# Design review: a nanobody against an HxlR-type helix-turn-helix protein

The starting design is a 119-residue nanobody modelled against a largely helical surface of an HTH hxlR-type domain-containing protein from Halobacteriales. All structures and binding effects here are computed, and none is measured.

Target sequence: MAQERDDRKASTESDQAEGFPARGPATGDSVFGDGEDCLCPATGTIETLGRKYALQVFCAVGALDPARFGDLESAIPDASTSTLSDRLDELEAEELIAREQYDEIPPRVEYELTDEGRELGERLTPLVEWLRGREE

Starting nanobody: QVQLAETGGGLVQPGGARTLSCAASESLSWFWAMGWYRQAPGKPRELVAEIAFLGIEIYGDSLKGRFTISRDNAANTVNLQMNNLAPEDTALYYCNARRLFSGGSLDYWGQGTQVTVSS

Predicted structure:
């Protein structure tokens, strides 16, 4: 399990305009609307997972375990470099993934799921199974 | 007890094609990711291809777009289509499946199937 953590960037510039589908729930950037963020349980992790490519990045990190940035670029080719960087920073800030940097030349950076990330993954499994059943 | 069974290995000529199949004893949706690794004699095991939760496909660096992974939910298999095979693709190919749970992860491995590309 990786033990290193970086501070998360607050940037959301590149493709950040889209979280859930454009005609999804509330305006603003939260699942439950933008008021005063009065829906406390809905703001942190749920909002992060709802950003474009966030679940795909999370999924790819767990599948590669560990993942390097280039592997993620290859796995999610439609996401820009800055968008991937932002999603990784946001997932790290939610303690769902951990970043490890090794002192090499050039430096090697790897990502892996935290214990909390693995717990989230376990809870997502029944949801995905249910969704697959709906498509058949 | 999770079981993974590989089929499809064998001898093939350079430039040829082959499909490997991995049947799982659990539903494919039970795993976070499933895929293929390979190990040539005297070399470390390396990722070939993996299909993850949400259908994300991940490929190893050395494949140059020649391999395609797919999921067949009706057959409960994960398949690797290998095209334009070369002698350097000769290896023992292993099916792998990963399940996540709180506190860790668990990898399941098949026994492997040999693919040999004649020189």

Residues are numbered sequentially along each chain, without an antibody numbering scheme. In CDR1, the binder's Trp32 lies against target Phe58, Cys59, Gly62, Ala63 and Gly121. In CDR2, Phe53 meets target Cys59, Leu124 and Val128, while Leu54, Ile56 and Ile58 line the target's stretch from Leu55 to Leu64. In CDR3, Arg98 hydrogen-bonds to the backbone of target Gly62 and Ala63, and Ser102 sits by target Glu119 and Glu122.

Each candidate is made from, and compared with, the best design so far, called the reference. All mutations are in the binder.

## 1. Leu54Asn + Gly104Met

Predicted affinity falls sharply. Leu54 rests on target Leu55 in the reference, and Gly104 only grazes target Arg118. The candidate has no reliable bound arrangement. Losing a hydrophobic contact and replacing a flexible glycine are both plausible causes.

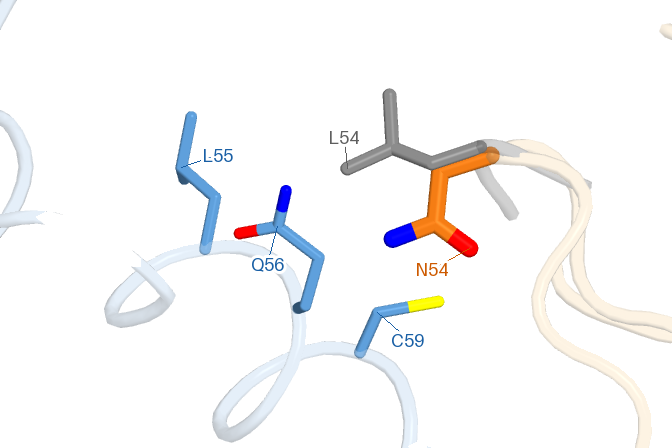
Leu54Asn overlaid on the earlier pose near target Leu55, Gln56 and Cys59, with the old side chain gray, the new one orange and target residues blue. In every panel, a dashed line is a polar contact in that particular model; only those that persist from model to model count as bonds in the text.

## 2. Phe101His

Predicted affinity rises, and this candidate becomes the reference. Phe101 in CDR3 only brushes target Arg118 and Glu122, whereas histidine settles against Glu122. A smaller, polar ring probably suits these charged surroundings better.

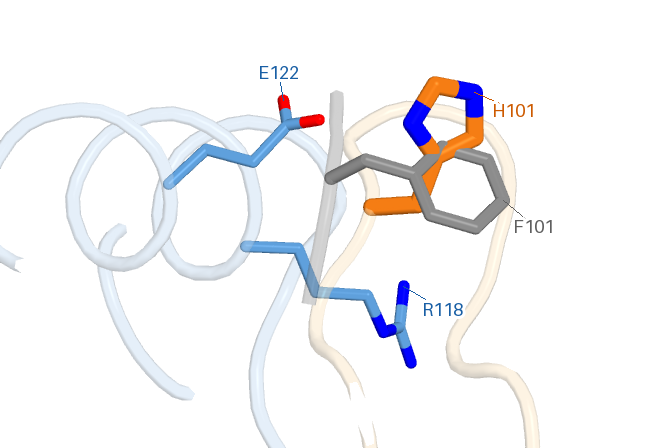
Phe101His beside target Arg118 and Glu122.

## 3. Leu54His + Ser102Gln

The pair brings a large fall in predicted affinity. His54 keeps leucine's contacts with target Leu55 and Cys59 but loses Val128. Gln102 gives up serine's packing on target Glu119 and the backbone hydrogen bond to Glu122, and binder Ile56 leaves target Cys59. With both loops loosened, either mutation could be responsible.

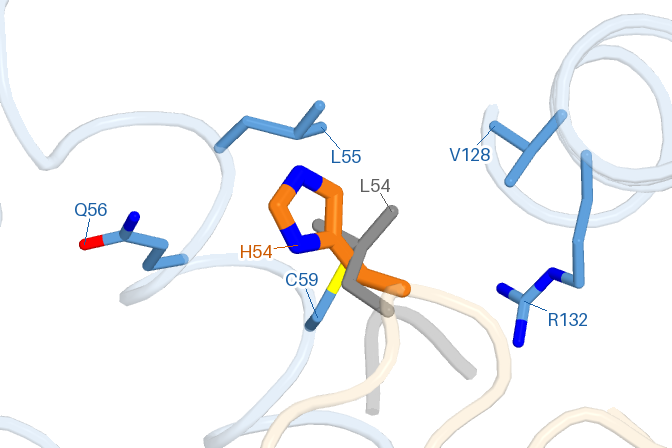
Leu54His with target Leu55, Cys59 and Val128.

## 4. Ile56Pro + Ile58Leu

Here predicted affinity falls steeply. Ile56 lies against target Gln56, Cys59 and Ala75, but proline makes only glancing contacts. Leu58 keeps target Leu64 and trades Ala60 for Ala75, while binder Ala52 closes on target Cys59. Proline, which restricts the backbone and lacks an amide hydrogen, may distort CDR2.

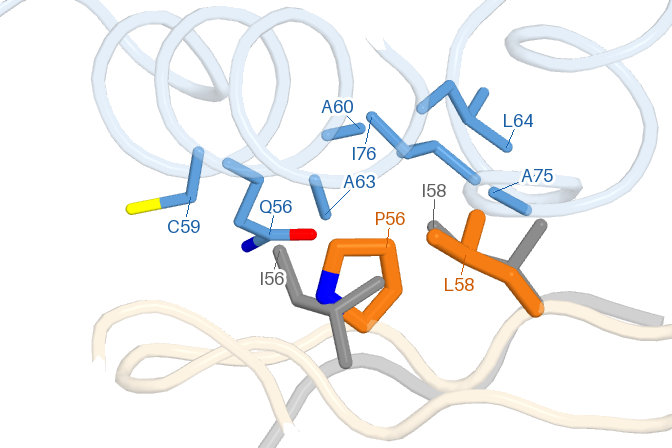
Ile56Pro + Ile58Leu among target Gln56, Cys59, Ala60, Leu64 and Ala75.

## 5. Phe53Gln + Ile58Met

Predicted affinity is essentially unchanged, so the reference stays. Gln53 keeps target Val128, loses Leu124 and Thr125, and hydrogen-bonds to Arg132. Met58 holds target Leu64 and exchanges Ala60 for Ala75. The new polar bond may offset the lost packing, and an aromatic ring appears unnecessary at 53.

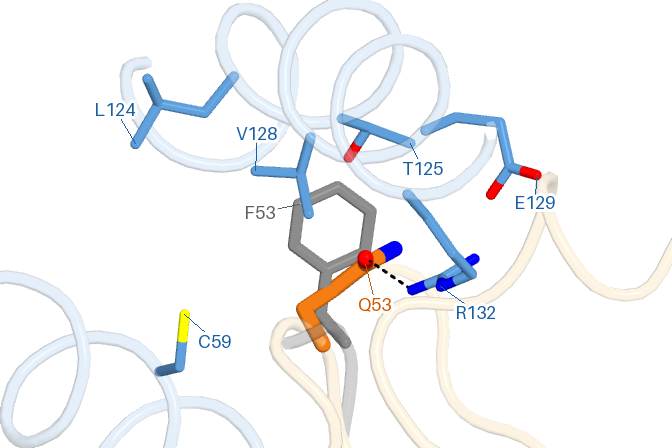
Phe53Gln near target Leu124, Thr125, Val128 and Arg132.

## 6. Ile58Leu + Arg98Lys

These mutations leave predicted affinity about level and are not kept. Leu58 retains target Leu64 but loses Ala60. Arg98 hydrogen-bonds to the backbone of target Gly62, Ala63 and Leu64, and lysine keeps only the Ala63 bond. Since Leu58 is tolerated here, proline is the likelier cause of the loss in candidate 4.

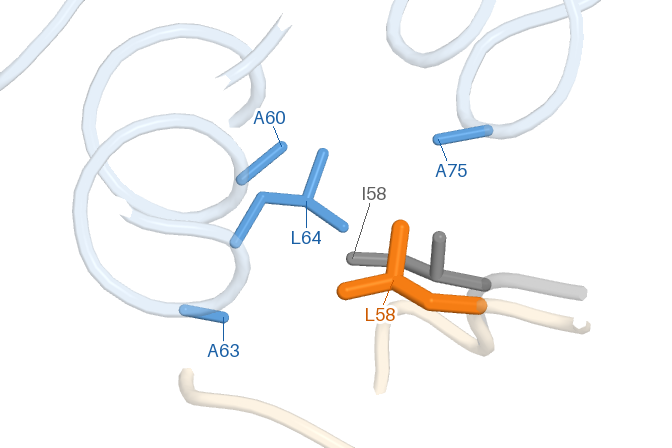
Ile58Leu beside target Ala60 and Leu64.

## 7. Ser29Lys + Ser102Asp

Predicted affinity falls. Lys29 in CDR1 rests on target Glu129 as serine does, and binder Trp30 gains a contact with target Pro126. Asp102 keeps the backbone bond to target Glu122 but brings a negative charge close to both Glu119 and Glu122. Repulsion is the likely cost, though the mutations are not tested separately.

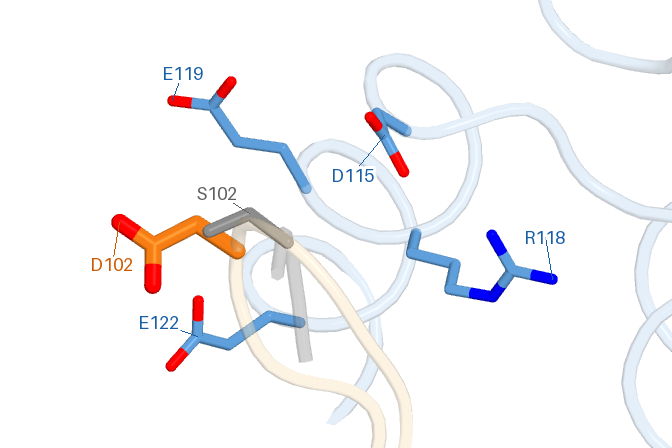
Ser102Asp near target Glu119 and Glu122.

## 8. Ser105Met

With this single mutation, predicted affinity falls. Ser105 in CDR3 hydrogen-bonds to target Arg118, while methionine lies against Asp65 instead. Binder Ser102 also loses its packing on target Glu119. A nonpolar chain beside a carboxylate seems a poor exchange for a hydrogen bond.

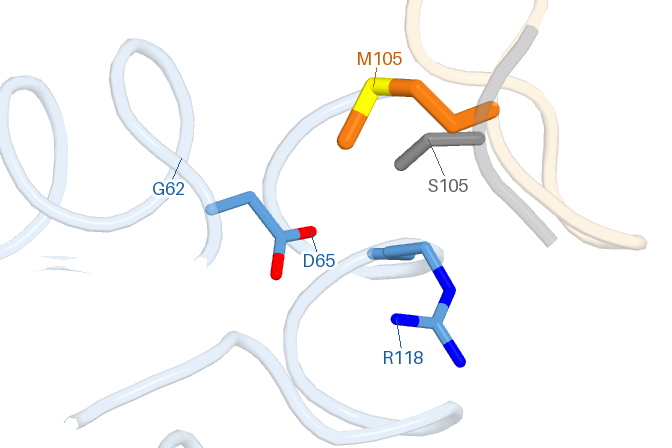
Ser105Met with target Asp65 and Arg118.

## 9. Ser29Asn

Predicted affinity holds steady, and the reference is retained. Asparagine keeps serine's contact with target Glu129 and adds packing and a hydrogen bond with Arg132. The extra bond brings no clear benefit, perhaps because water competes for these polar groups.

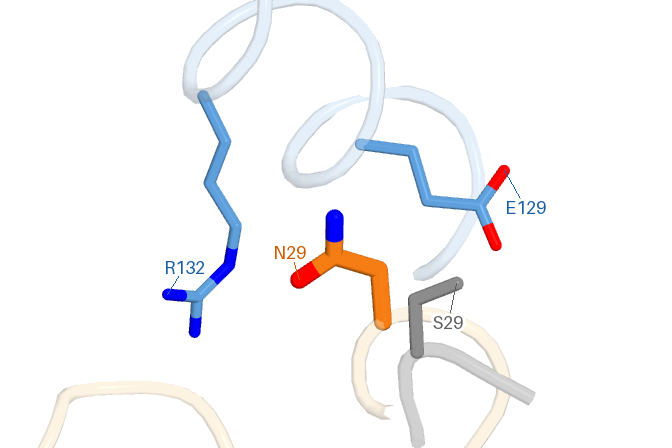
Ser29Asn beside target Glu129 and Arg132.

## 10. Ala52Asn

The result is a large fall in predicted affinity. Ala52 in CDR2 only lightly touches target Cys59 and Ala63, and with asparagine the complex cannot be modelled with confidence. The light contact may conceal a tight space that cannot accommodate a larger, polar group.

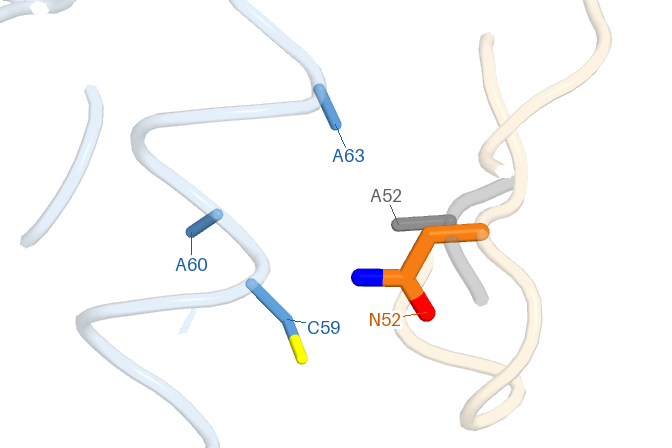
Ala52Asn near target Cys59, Ala60 and Ala63.

## 11. Ser102Gly

Predicted affinity hardly moves, so serine stays. Glycine loses the packing on target Glu119 but preserves the backbone hydrogen bond to Glu122. The serine side chain therefore seems to contribute little.

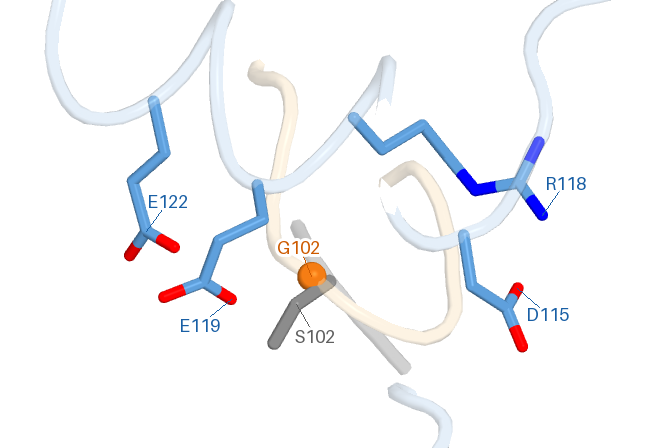
Ser102Gly beside target Glu119 and Glu122.

## 12. Leu54Arg + Ser105Tyr

Predicted affinity falls a long way. In the reference, Leu54 nestles among target Leu55, Cys59 and Val128, and Ser105 bonds to target Arg118. No dependable pose emerges for the candidate. A charge in that hydrophobic patch is probably costly, but candidate 8 shows that replacing Ser105 can also do harm.

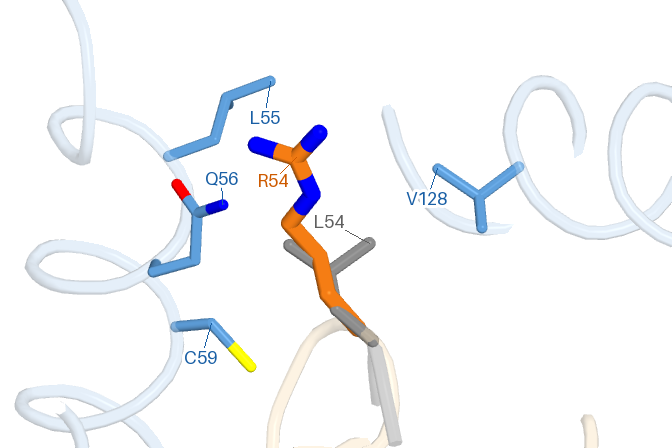
Leu54Arg overlaid on the earlier pose near target Leu55, Cys59 and Val128.

## 13. Phe53Leu + Ser102Arg

Predicted affinity rises, and both mutations join His101 in the reference. Leu53 keeps target Thr125 and Val128 and trades Leu124 for Cys59. Arg102 replaces the backbone bond to target Glu122 with salt bridges to Glu116 and Glu119, and packs against Asp115 and Glu119.

Elsewhere, binder Arg71 forms a salt bridge with target Glu129, binder Ser105 bonds to target Asp65, and binder Ile56 leaves target Cys59. A positive charge on this acidic helix is an attractive explanation, consistent with the loss seen with aspartate, but Leu53 may share the credit.

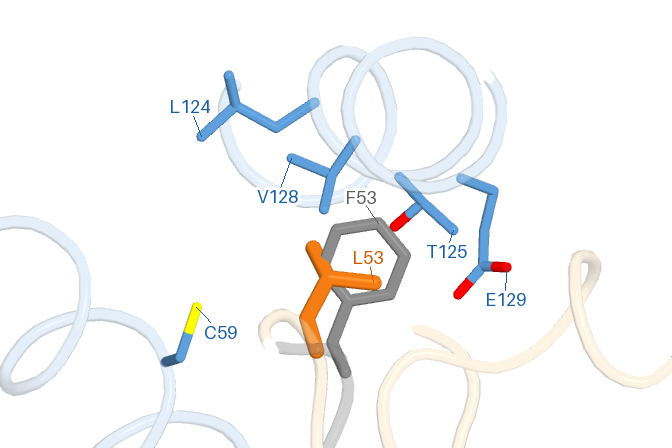
Phe53Leu among target Cys59, Leu124, Thr125 and Val128.

## 14. Arg99Asn

This mutation makes predicted affinity fall. Arg99 in CDR3 only skims target Glu122, and asparagine makes no persistent contact. So small a difference does not explain the loss. Arginine may attract the acidic surface from a distance or support the loop's shape.

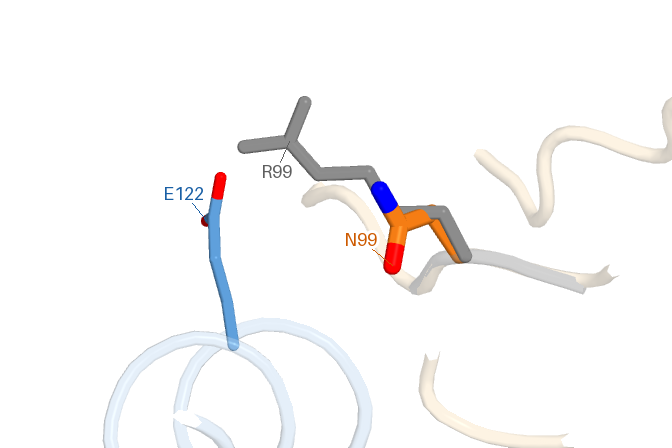
Arg99Asn near target Glu122.

## 15. Ala52Met + Arg102His

A steep fall in predicted affinity follows. Met52 presses against target Cys59, Ala60 and Ala63, while its neighbour Leu53 loses Cys59. His102 touches target Glu119 and hydrogen-bonds to Glu122, but arginine's salt bridges are gone, as is the bond from binder Ser105 to target Asp65. Crowding at 52, consistent with candidate 10, and lost charge at 102 may both contribute.

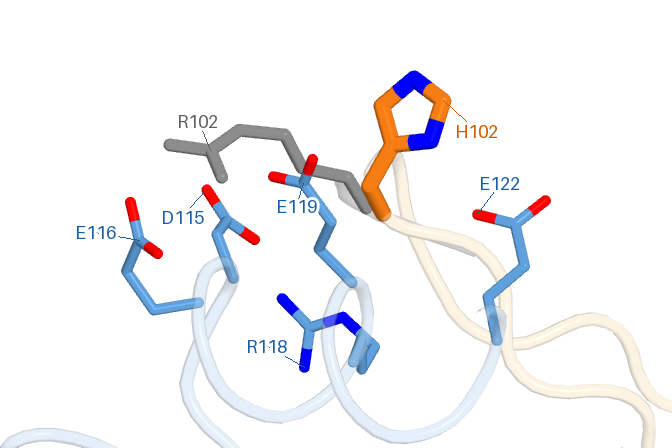
Arg102His with target Asp115, Glu116, Glu119 and Glu122.

## 16. Ser29Glu + Arg98Tyr

Predicted affinity falls heavily. Glu29 keeps serine's contact with target Glu129, now placing acid beside acid. Tyr98 retains the backbone bond to target Gly62, loses that to Ala63, and adds a bond to Asp65. Binder Ala33 and Leu100 lose contact with target Ala63 and Arg118, respectively. Both mutations make the binder more negative, which probably suits this surface poorly, and the ring may also disturb nearby packing.

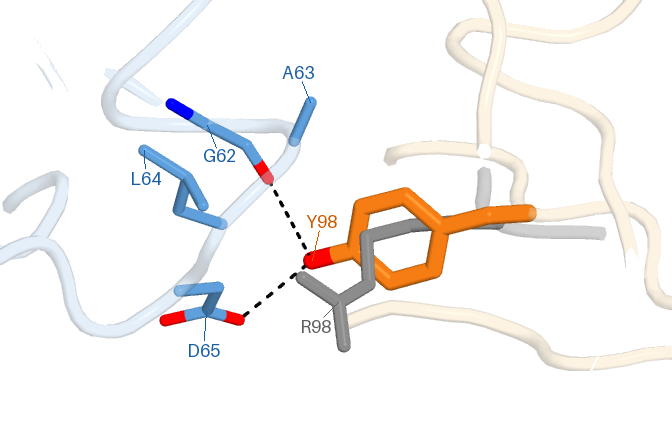
Arg98Tyr beside target Gly62, Ala63 and Asp65.

## 17. Trp32Phe + Arg98Lys

Predicted affinity rises, making this the new reference. Phe32 still covers target Cys59, Gly62, Ala63 and Gly121, but loses tryptophan's contact with Phe58 and its bond to the Cys59 backbone. Lys98 only grazes target Gly62 and Ala63, where arginine makes hydrogen bonds. Binder Leu53 gains target Leu124, while binder Leu100, Arg102 and Ser105 each give up some contact.

These mostly lost contacts do not explain the gain. The smaller ring may seat more comfortably, and Lys98 brings no gain in candidate 6, but neither mutation is tested alone.

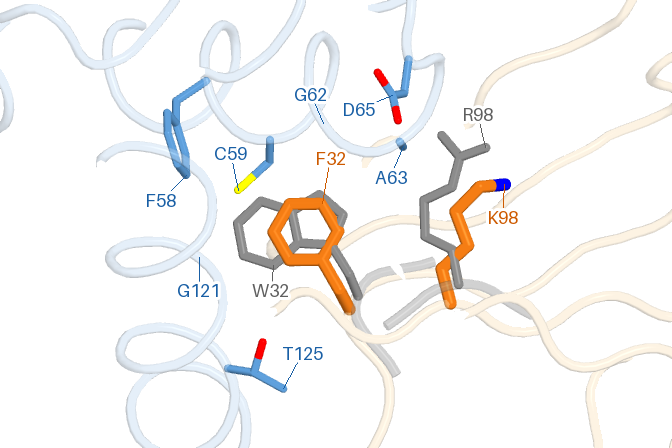
Trp32Phe + Arg98Lys with target Phe58, Cys59, Gly62, Ala63 and Gly121.

## 18. Leu54Tyr + Ile56Glu

Predicted affinity falls sharply. In the reference, Leu54 fits against target Leu55, Gln56, Cys59 and Val128, and Ile56 rests on Gln56. The candidate cannot be placed reliably on the target. A bulky ring and a carboxylate may each be a poor match where aliphatic side chains fit.

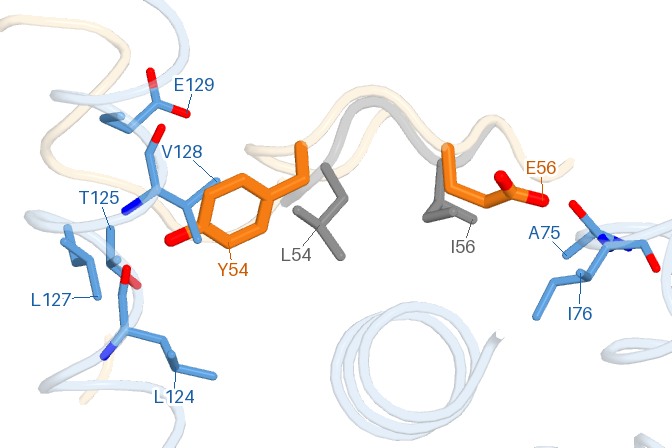
Leu54Tyr + Ile56Glu overlaid on the earlier pose, with target Ala75, Ile76, Leu124 and Val128.

## The resulting design

Candidate 17 is the best overall, carrying Trp32Phe + Phe53Leu + Arg98Lys + Phe101His + Ser102Arg. Its predicted affinity is far above that of the starting design, and its interface is modelled with confidence.

Final nanobody: QVQLAETGGGLVQPGGARTLSCAASESLSWFFAMGWYRQAPGKPRELVAEIALLGIEIYGDSLKGRFTISRDNAANTVNLQMNNLAPEDTALYYCNAKRLHRGGSLDYWGQGTQVTVSS

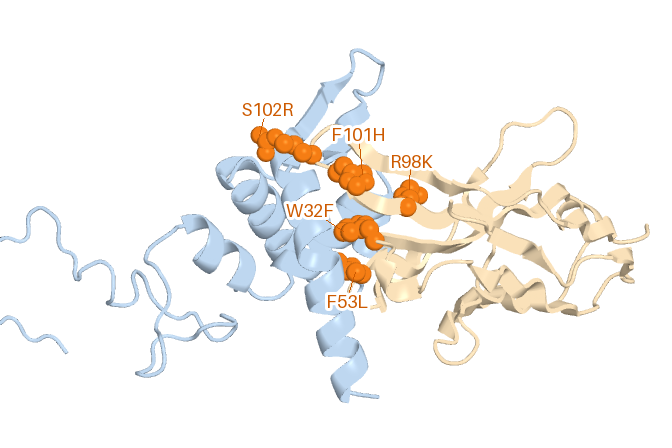
The final complex, with the target pale blue, the binder pale orange and side chains that differ from the start shown as orange spheres.

## What this target wants

The predictions favor compact hydrophobic side chains at the centre. Binder Phe32 covers target Cys59, Gly62, Ala63 and Gly121, while binder Leu53 and Leu54 span from target Leu55 and Cys59 to Leu124 and Val128. Alanine is favored at binder position 52, leucine at 54 and isoleucine at 56. Every replacement at these positions comes with a large predicted loss, although only Ala52Asn is tested alone. Position 58 appears to accept other hydrophobic chains against target Leu64, and 53 tolerates glutamine.

Along the acidic helix bearing target Glu116, Glu119 and Glu122, the predictions favor a positive or polar CDR3: arginine at 99 and 102, and histidine at 101. They also favor keeping serine at 105 and arginine or lysine at 98.

The changes to avoid, on these predictions, are added bulk at 52, polar or charged groups at 54, proline or glutamate at 56, large side chains at 105, and new acids facing the target's glutamates. An added hydrogen bond or closer packing does not by itself ensure higher predicted affinity.